# Antibody variants against a protein adenylyltransferase

A tyrosine on a helix, with a histidine and a phenylalanine close by, is the landmark of this site on a protein adenylyltransferase from Methanobacteriaceae.

Target: MQVLDLIKEHEQEIKDKYSVTKIGVFGSYARGEEKESSDVDVLVEFDEATYHNFIELIFFLEKLLDKKVDLVTTTGLSPYMKPTVEKEVLWCE

Starting antibody Fv: VH: EVQLVQSGAEVKKPGSSVKVSCKASGGTLRNVLISWVRQAPGQGLEWMGVIGPGRGLINYAQKFQGRVTITADESTSTAYMELSSLRSEDTAVYYCARDIRYSTAFDYWGQGTLVTVSS VL: NFMLTQPHSVSESPGKTVTISCTRSSGSIGDQPVQWYQQRPGSAPTTVIYEDDKRLSGVPDRFSGSIDSSSNSASLTISGLKTEDEADYYCQSYDVSADSEVFGGGTKLTVL

Here is the predicted structure of the unmutated complex.
């Protein structure tokens, strides 16, 4: 909801600065089950996945959302979680 | 309280490999980054690489590209660092360190693992 | 690629104040957060300062960090020195161009 709207407002900046091709929200925020203390689960696909891009995107998102961010790449998504996450993820478009 | 507990000291011959483990006791590796840092006797700290288990992040310092492999097993909350083609100058204490906050600050360190490489 | 240069050693008397410098060789010290670690003999490092000037929980307020843009350096300042402060101190920052963490060479603090 509010989290996804904030990310979408900055989507082009995120793509340009951090080589992101896709970004979305999953987990409790995607299901509308979040608590005030909930971490924001973010799924991302990088064109070029570097340590710098990964870390700087986390810093950017935590500052933007004023919340802790769990950043997971599409390639790093475990096979155990993949079916659940793919069903619920809300992509920015 | 989470602690990082590393495997014991090792003595290795030149040309061999070593694999050091780092277990998160009382916690999980899911939401943290684990770095490996080494310290040769009487020398300073040297960063080797990082893994974000469950985040899809693995990165190595350029000096160690091709010789270091960092892995993790989330089911046992254990990270591993393997260094191959060992030389005498690889004799060092190897630390794992975690950052659960961001900005690559290490907020907790393992106790260290001495690896001695001698002929 | 940059280096972080620290004095090899510093010494000062109990109760006094010491400052340990950390000078960045290229690019701006302000570009990336600076951390400080303490390592007592025979022990693993512990974190003292993160993000330039923030103390980790449990670190006494006599430890402080600062940035000086004009000298392109960070500093760790320890006031009210105690004998237990005798340790090696390392600064650390991230190198964007090398995509790597960089440590300073370390400073041995002796409390005489």
């Amino acid at each position: 909801m509010q989290v996804l709207d904030l990310i979408k407002e900055h989507e082009q900046e995120i793509k340009d600065k951090y080589s992101v091709t896709k970004i979305g929200v999953f987990g409790s925020y995607a299901r509308g089950e979040e608590k005030e203390s909930s971490d924001v689960d973010v799924l991302v696909e990088f064109d070029e996945a570097t340590y710098h891009n990964f870390i700087e995107l986390i810093f950017f998102l935590e500052k933007l959302l004023d919340k802790k961010v769990d950043l997971v790449t599409t390639t790093g998504l475990s096979p155990y979680m993949k079916p659940t996450v793919e069903k619920e993820v809300l992509w920015c478009e | 309280e989470v602690q990082l507990v590393q495997s014991g000291a090792e003595v290795k011959k030149p040309g061999s490999s070593v694999k050091v483990s780092c277990k998160a006791s009382g916690g999980t590796l899911r939401n943290v980054l684990i770095s490996w840092v080494r310290q040769a006797p009487g020398q300073g700290l040297e960063w080797m690489g990082v893994i974000g288990p469950g985040r899809g992040l693995i990165n190595y310092a350029q000096k160690f590209q091709g010789r270091v492999t960092i892995t993790a097993d989330e089911s046992t909350s254990t990270a591993y660092m393997e260094l191959s083609s060992l030389r005498s100058e690889d004799t060092a204490v190897y630390y794992c360190a975690r950052d659960i906050r961001y900005s690559t600050a290490f907020d907790y360190w393992g106790q260290g693992t001495l690896v001695t490489v001698s002929s | 690629n940059f280096m972080l240069t620290q004095p090899h050693s510093v010494s000062e008397s109990p109760g006094k104040t010491v400052t340990i410098s950390c000078t960045r060789s290229s690019g701006s010290i302000g570009d990336q957060p600076v951390q400080w670690y303490q390592q007592r003999p025979g022990s693993a490092p512990t974190t003292v300062i993160y993000e330039d000037d923030k103390r980790l929980s449990g670190v006494p307020d006599r430890f402080s960090g600062s940035i000086d843009s004009s000298s392109n350096s960070a500093s760790l300042t320890i006031s009210g020195l105690k004998t237990e402060d005798e340790a090696d101190y390392y600064c650390q920052s991230y190198d964007v161009s090398a995509d790597s963490e960089v440590f300073g060479g370390g400073t041995k603090l002796t409390v005489l």

Every structure and outcome here is computed, and nothing has been measured. Antibody residues carry H: or L: for the heavy or light chain, and target residues have no prefix. Numbering runs sequentially along each chain. Each variant is made from, and compared with, the template, meaning the best design so far.

## H:R55Q + L:E101I

The starting design has no reliable pose, so its contacts are unknown. What happens when CDR-H2 loses a positive charge and CDR-L3 a negative one?

Result: Predicted affinity is about the same, and the template stays. The pose remains uncertain.

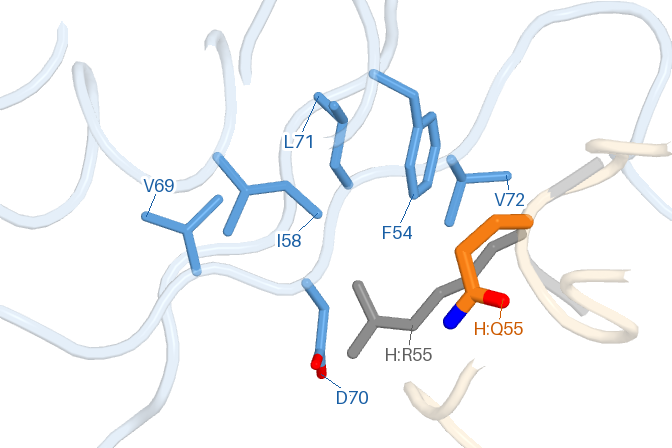
H:R55Q near F54 and L71, with the old side chain gray, the new one orange and target residues blue. Here and below, any dashes link polar atoms that lie close in one sampled model; only those that persist from model to model count as bonds in the text.

## H:L57D + H:S103D

How does the design fare with aspartates replacing a leucine in CDR-H2 and a serine in CDR-H3?

Result: Predicted affinity is lower. Carboxylates are costly to bury, but without a dependable pose that explanation is a guess.

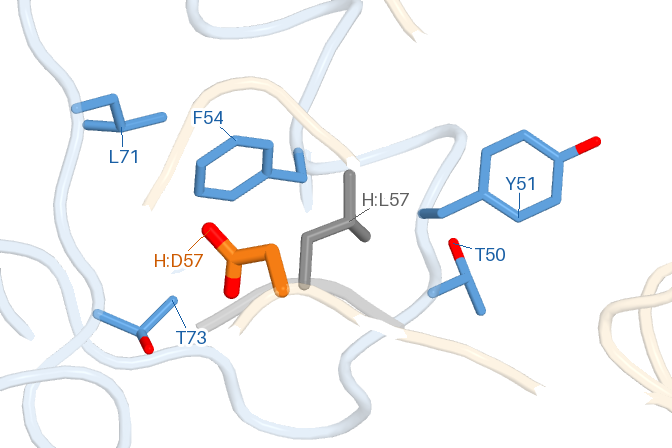
H:L57D beside target Y51 and F54.

## H:R30I + H:Y102F

What if a CDR-H1 arginine becomes isoleucine while a CDR-H3 tyrosine loses its hydroxyl?

Result: This more hydrophobic pair has lower predicted affinity. There are no trustworthy contacts to show which mutation is responsible.

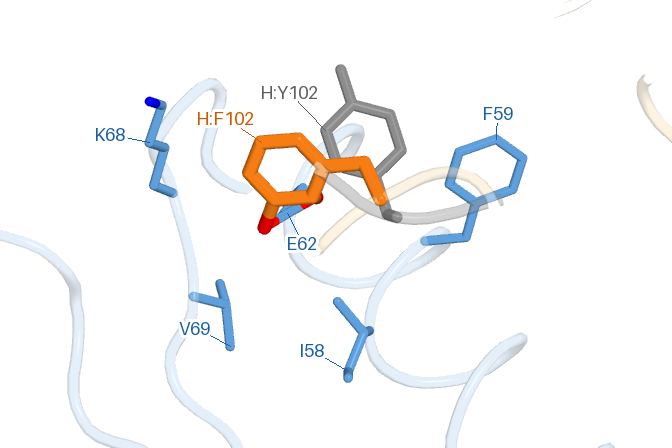
H:Y102F with target I58, F59 and E62.

## H:R55Q + L:Q32E

What comes of pairing glutamine in CDR-H2 with glutamate in CDR-L1, making the antibody more negative?

Result: Predicted affinity hardly moves, and the template is retained. The shift in charge leaves the placement unresolved.

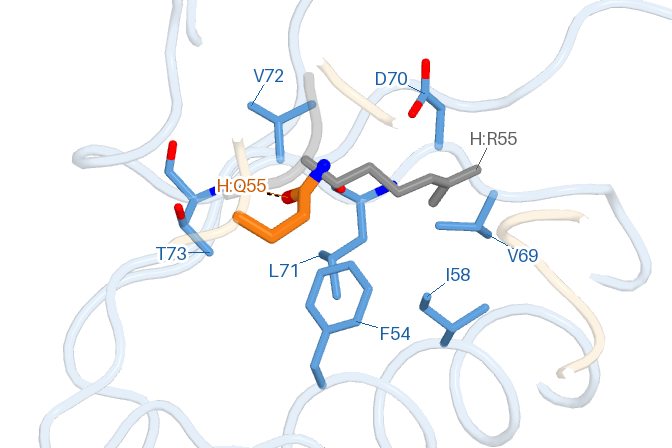
H:R55Q with target F54, L71 and T73.

## H:Y102H

Does it matter if the CDR-H3 tyrosine alone becomes histidine, a smaller and more polar ring?

Result: There is little change in predicted affinity, and the starting design remains the template. Neither ring gives a settled pose.

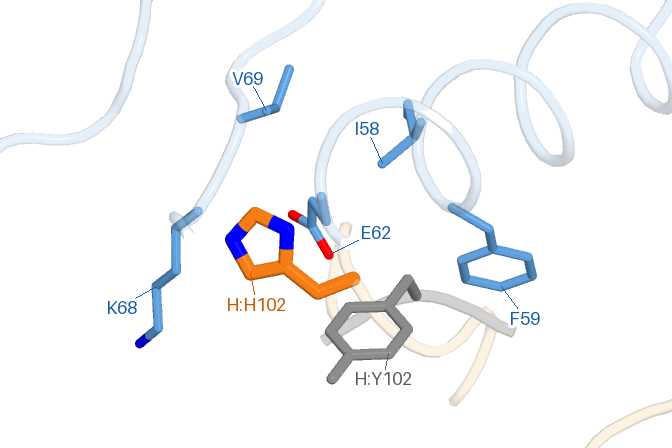
H:Y102H near target I58, F59 and E62.

## H:R101W

What follows when a flexible, charged arginine in CDR-H3 gives way to a bulky tryptophan?

Result: Predicted affinity comes out lower. With both poses uncertain, the cause could be either the lost charge or the added bulk.

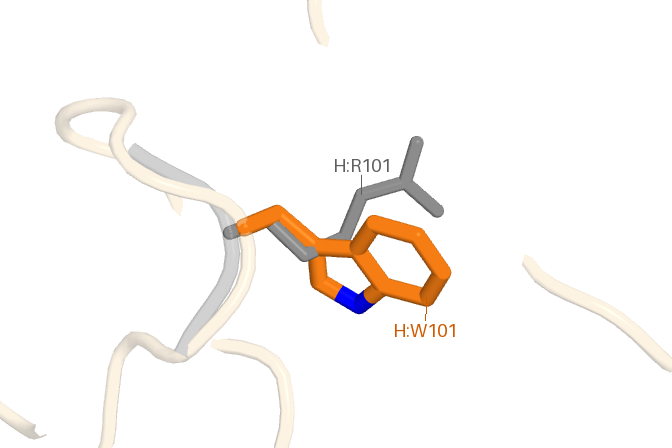
H:R101W, with the old binder laid onto the new pose and no target residue near enough to draw.

## H:Y102G + L:Y94F

What if the CDR-H3 tyrosine loses its whole side chain and a CDR-L3 tyrosine loses only its hydroxyl?

Result: Predicted affinity is far higher, and this variant becomes the template. A clear pose appears, with L:F94 resting against Y51 and H52 and H:G102 just grazing I55, I58 and F59.

Glycine may let CDR-H3 approach the helix where tyrosine, phenylalanine and histidine are too large. L:F94 may also fit against the target's rings more easily with no hydroxyl to bury. The mutations arrive together, so neither can take the credit alone.

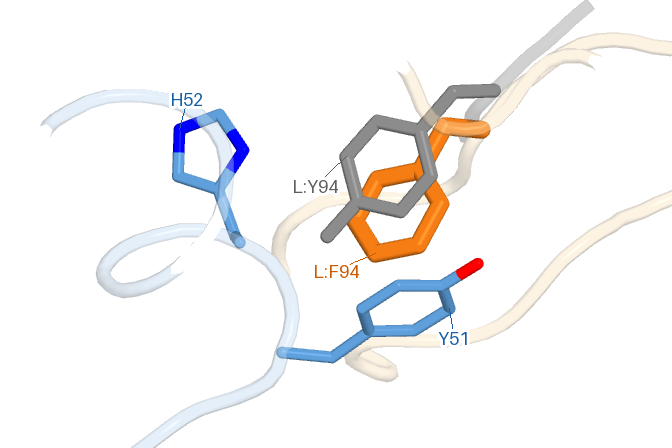
L:Y94F beside target Y51 and H52.

## H:L33A + L:D99T

H:L33 lies against Y51, F54 and I55. L:D99 touches T50 and Y51 and hydrogen-bonds to the backbone of Y51 and H52. How do alanine and threonine do in their places?

Result: Predicted affinity is far lower, and the pose is no longer reliable. Alanine probably leaves a hydrophobic gap, while threonine may be a poor substitute for a carboxylate accepting bonds from backbone amides. Either loss could dominate.

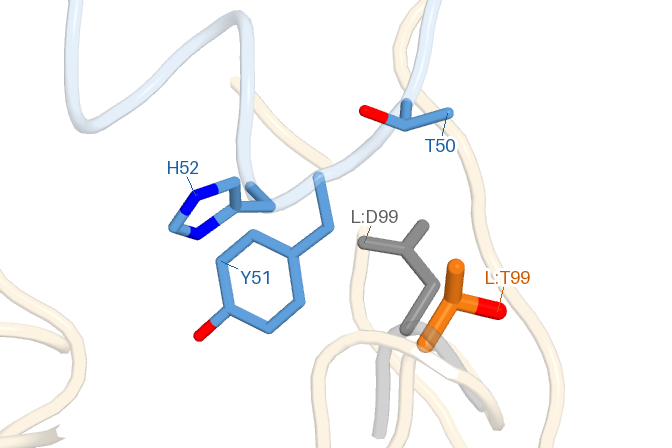
L:D99T near T50, Y51 and H52, with the variant laid onto the earlier design's pose.

## H:L57R

H:L57 sits against the aromatic residues Y51 and F54. What does arginine do there?

Result: The variant has much lower predicted affinity and loses its defined pose. This patch seems to favor a nonpolar partner, which also fits the earlier decline with a pair containing H:L57D.

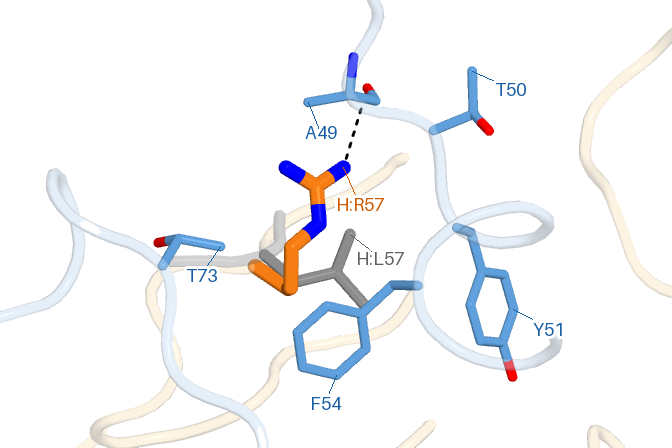
H:L57R with target Y51, F54 and T73.

## H:G56Q + H:L57M

H:G56 only brushes T73, T75 and G76, next to where H:L57 meets Y51 and F54. What if the glycine becomes glutamine and the leucine methionine?

Result: Predicted affinity falls far below the template's. H:Q56 contacts T75 and G76, and H:M57 keeps Y51 but loses F54. Although H:P53 now reaches F54, H:R55 gives up both its F54 contact and its backbone hydrogen bonds to T73. The loop appears to rearrange, perhaps because it needs glycine's flexibility or leucine's branched shape.

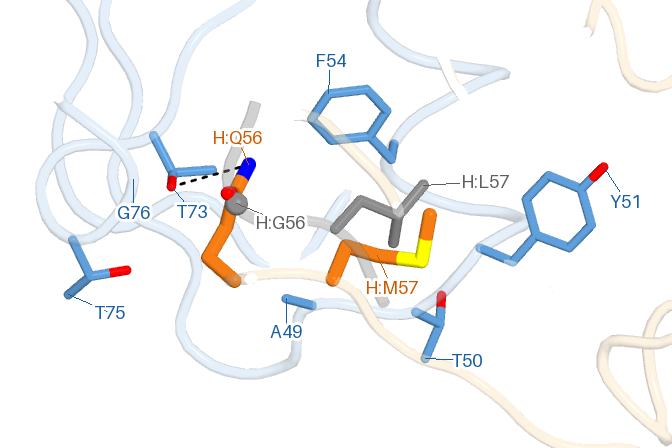
H:G56Q + H:L57M near target Y51, F54, T75 and G76.

## H:T104F

In CDR-H3, H:T104 touches Y51 and I55. How does a much larger phenylalanine compare?

Result: Predicted affinity is higher, and the mutation joins the template. H:F104 keeps those contacts and adds H52. The ring probably covers more of the aromatic and aliphatic helix face than threonine can.

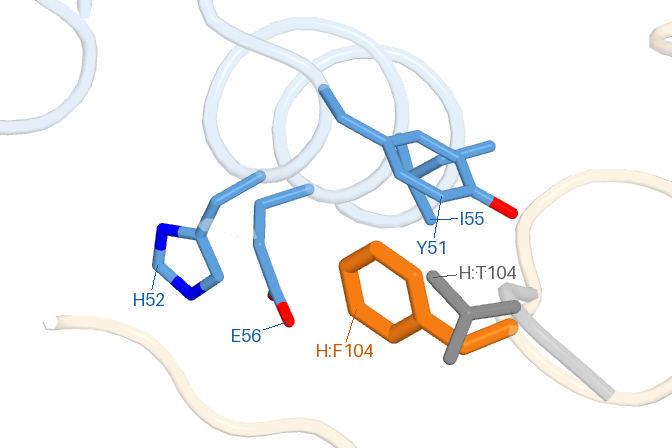
H:T104F beside target Y51, H52 and I55.

## H:N31R + H:R55Q

H:N31 in CDR-H1 touches and hydrogen-bonds to D70. H:R55 leans on F54 and bonds to T73 through its backbone. What happens with arginine at the first position and glutamine at the second?

Result: The pair gives higher predicted affinity and is carried forward. H:R31 forms salt bridges with D39 and D70, H:Q55 preserves the F54 and T73 interactions, and H:R101 loses contact with K68.

A long, positive side chain reaching both acids is the likeliest explanation. Earlier pairs containing H:R55Q make little difference, but they lack a firm pose, and no variant isolates either mutation.

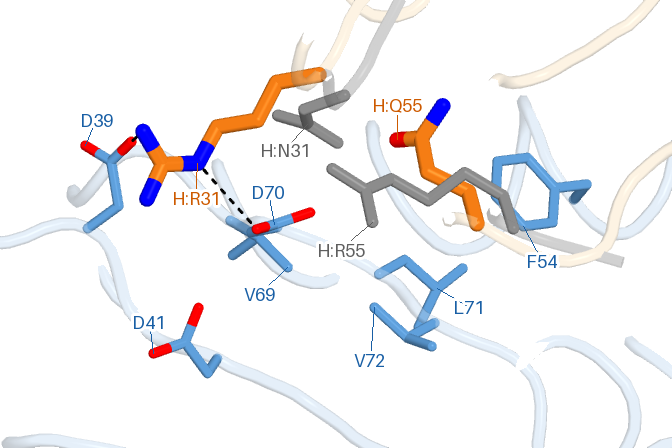
H:N31R + H:R55Q with target D39, F54 and D70.

## L:V96L

L:V96 in CDR-L3 contacts H52. What is the effect of leucine, one carbon larger?

Result: Leucine gives lower predicted affinity, so valine stays. L:L96 still meets H52, and the contacts do not explain the difference.

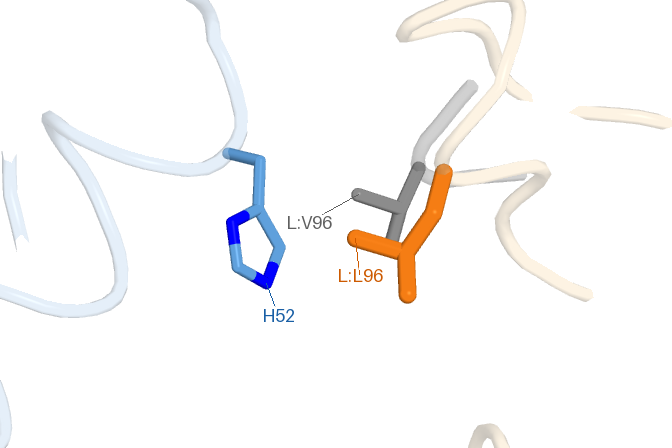
L:V96L next to target H52.

## H:Q55Y

H:Q55 rests on F54 while its backbone hydrogen-bonds to T73. What does an aromatic side chain change?

Result: Predicted affinity is far lower. H:Y55 touches L71 as well as F54, and H:N59 reaches Y51. The backbone-to-backbone bond with T73 survives, but the other hydrogen bond to T73 disappears. The rigid ring may displace a loop that accommodates flexible arginine or glutamine, at a cost the extra packing does not repay.

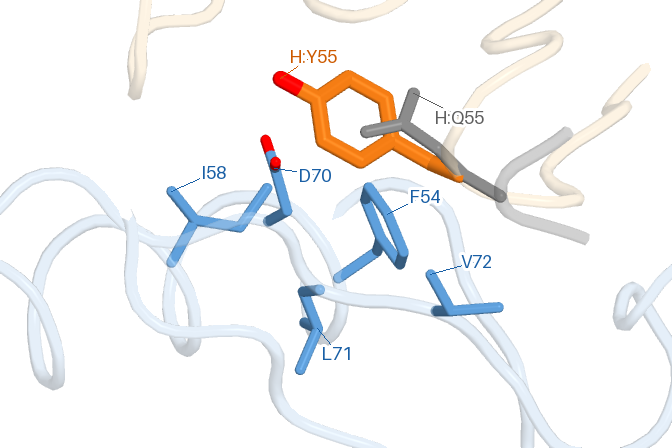
H:Q55Y near target F54 and L71.

## H:R101K + H:S103D

H:R101 lies against E62, forms a salt bridge with it and hydrogen-bonds to the V69 backbone. H:S103 makes glancing contact with I55. How do lysine and aspartate serve instead?

Result: Predicted affinity is lower, and the template stands. H:K101 keeps the salt bridge but loses the packing and the V69 bond, while H:D103 finds no stable partner. Elsewhere, H:L33 loses F54, H:Q55 bonds to the L71 backbone and H:N59 touches Y51.

Arginine's broad guanidinium may link partners that lysine cannot span, though aspartate near a hydrophobic helix face could also contribute.

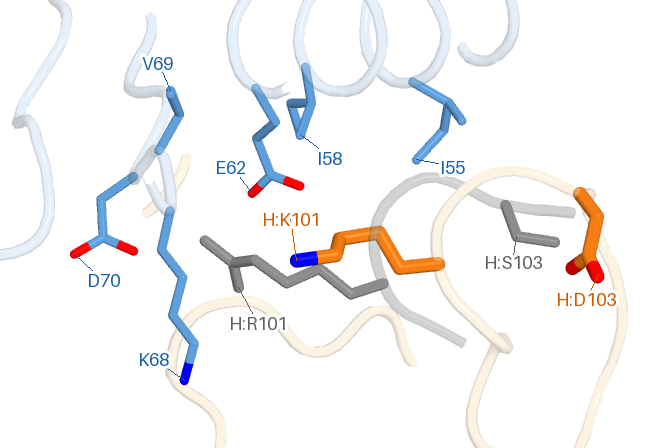
H:R101K + H:S103D with target I55, E62 and V69.

## The final design

The best design carries H:N31R + H:R55Q + H:Y102G + H:T104F + L:Y94F. Its predicted affinity is far higher than the starting design's, and its interface is modelled with confidence.

Final sequence: VH: EVQLVQSGAEVKKPGSSVKVSCKASGGTLRRVLISWVRQAPGQGLEWMGVIGPGQGLINYAQKFQGRVTITADESTSTAYMELSSLRSEDTAVYYCARDIRGSFAFDYWGQGTLVTVSS VL: NFMLTQPHSVSESPGKTVTISCTRSSGSIGDQPVQWYQQRPGSAPTTVIYEDDKRLSGVPDRFSGSIDSSSNSASLTISGLKTEDEADYYCQSFDVSADSEVFGGGTKLTVL

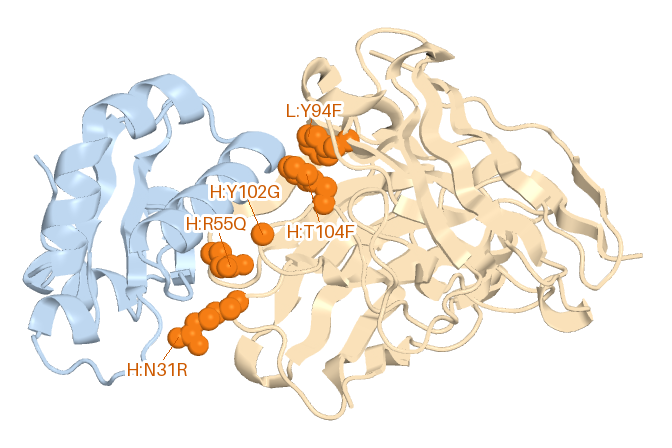
The final complex, with the target pale blue, the binder pale orange and side chains that differ from the start as orange spheres.

## What does this target want from a binder?

The predictions favor a hydrophobic cradle around Y51, H52, F54 and I55. Aromatic H:F104 and L:F94 share this job with aliphatic H:L33, H:L57 and L:V96, supported by H:W47 and H:V50. Acidic side chains supply the polar contacts: H:D99 and L:E101 hydrogen-bond to Y51, and L:D99 to the backbone of Y51 and H52.

Around that core, the models favor arginines facing the target's acids, with H:R30 at D70, H:R31 at D39 and D70, and H:R101 at E62. They also favor a CDR-H2 backbone bonded to T73, as with H:Q55 followed by H:G56. Glycine at H:102 is favored in combination with L:F94.

The predictions argue against charge at H:57, tyrosine at H:55 and leucine at L:96. Replacing H:R101 also looks unfavorable, as do the paired changes at H:L33 and L:D99 or at H:G56 and H:L57. Added bulk is expected to help where it extends packing along the helix, and to hurt where it disturbs the hydrogen bonds to T73.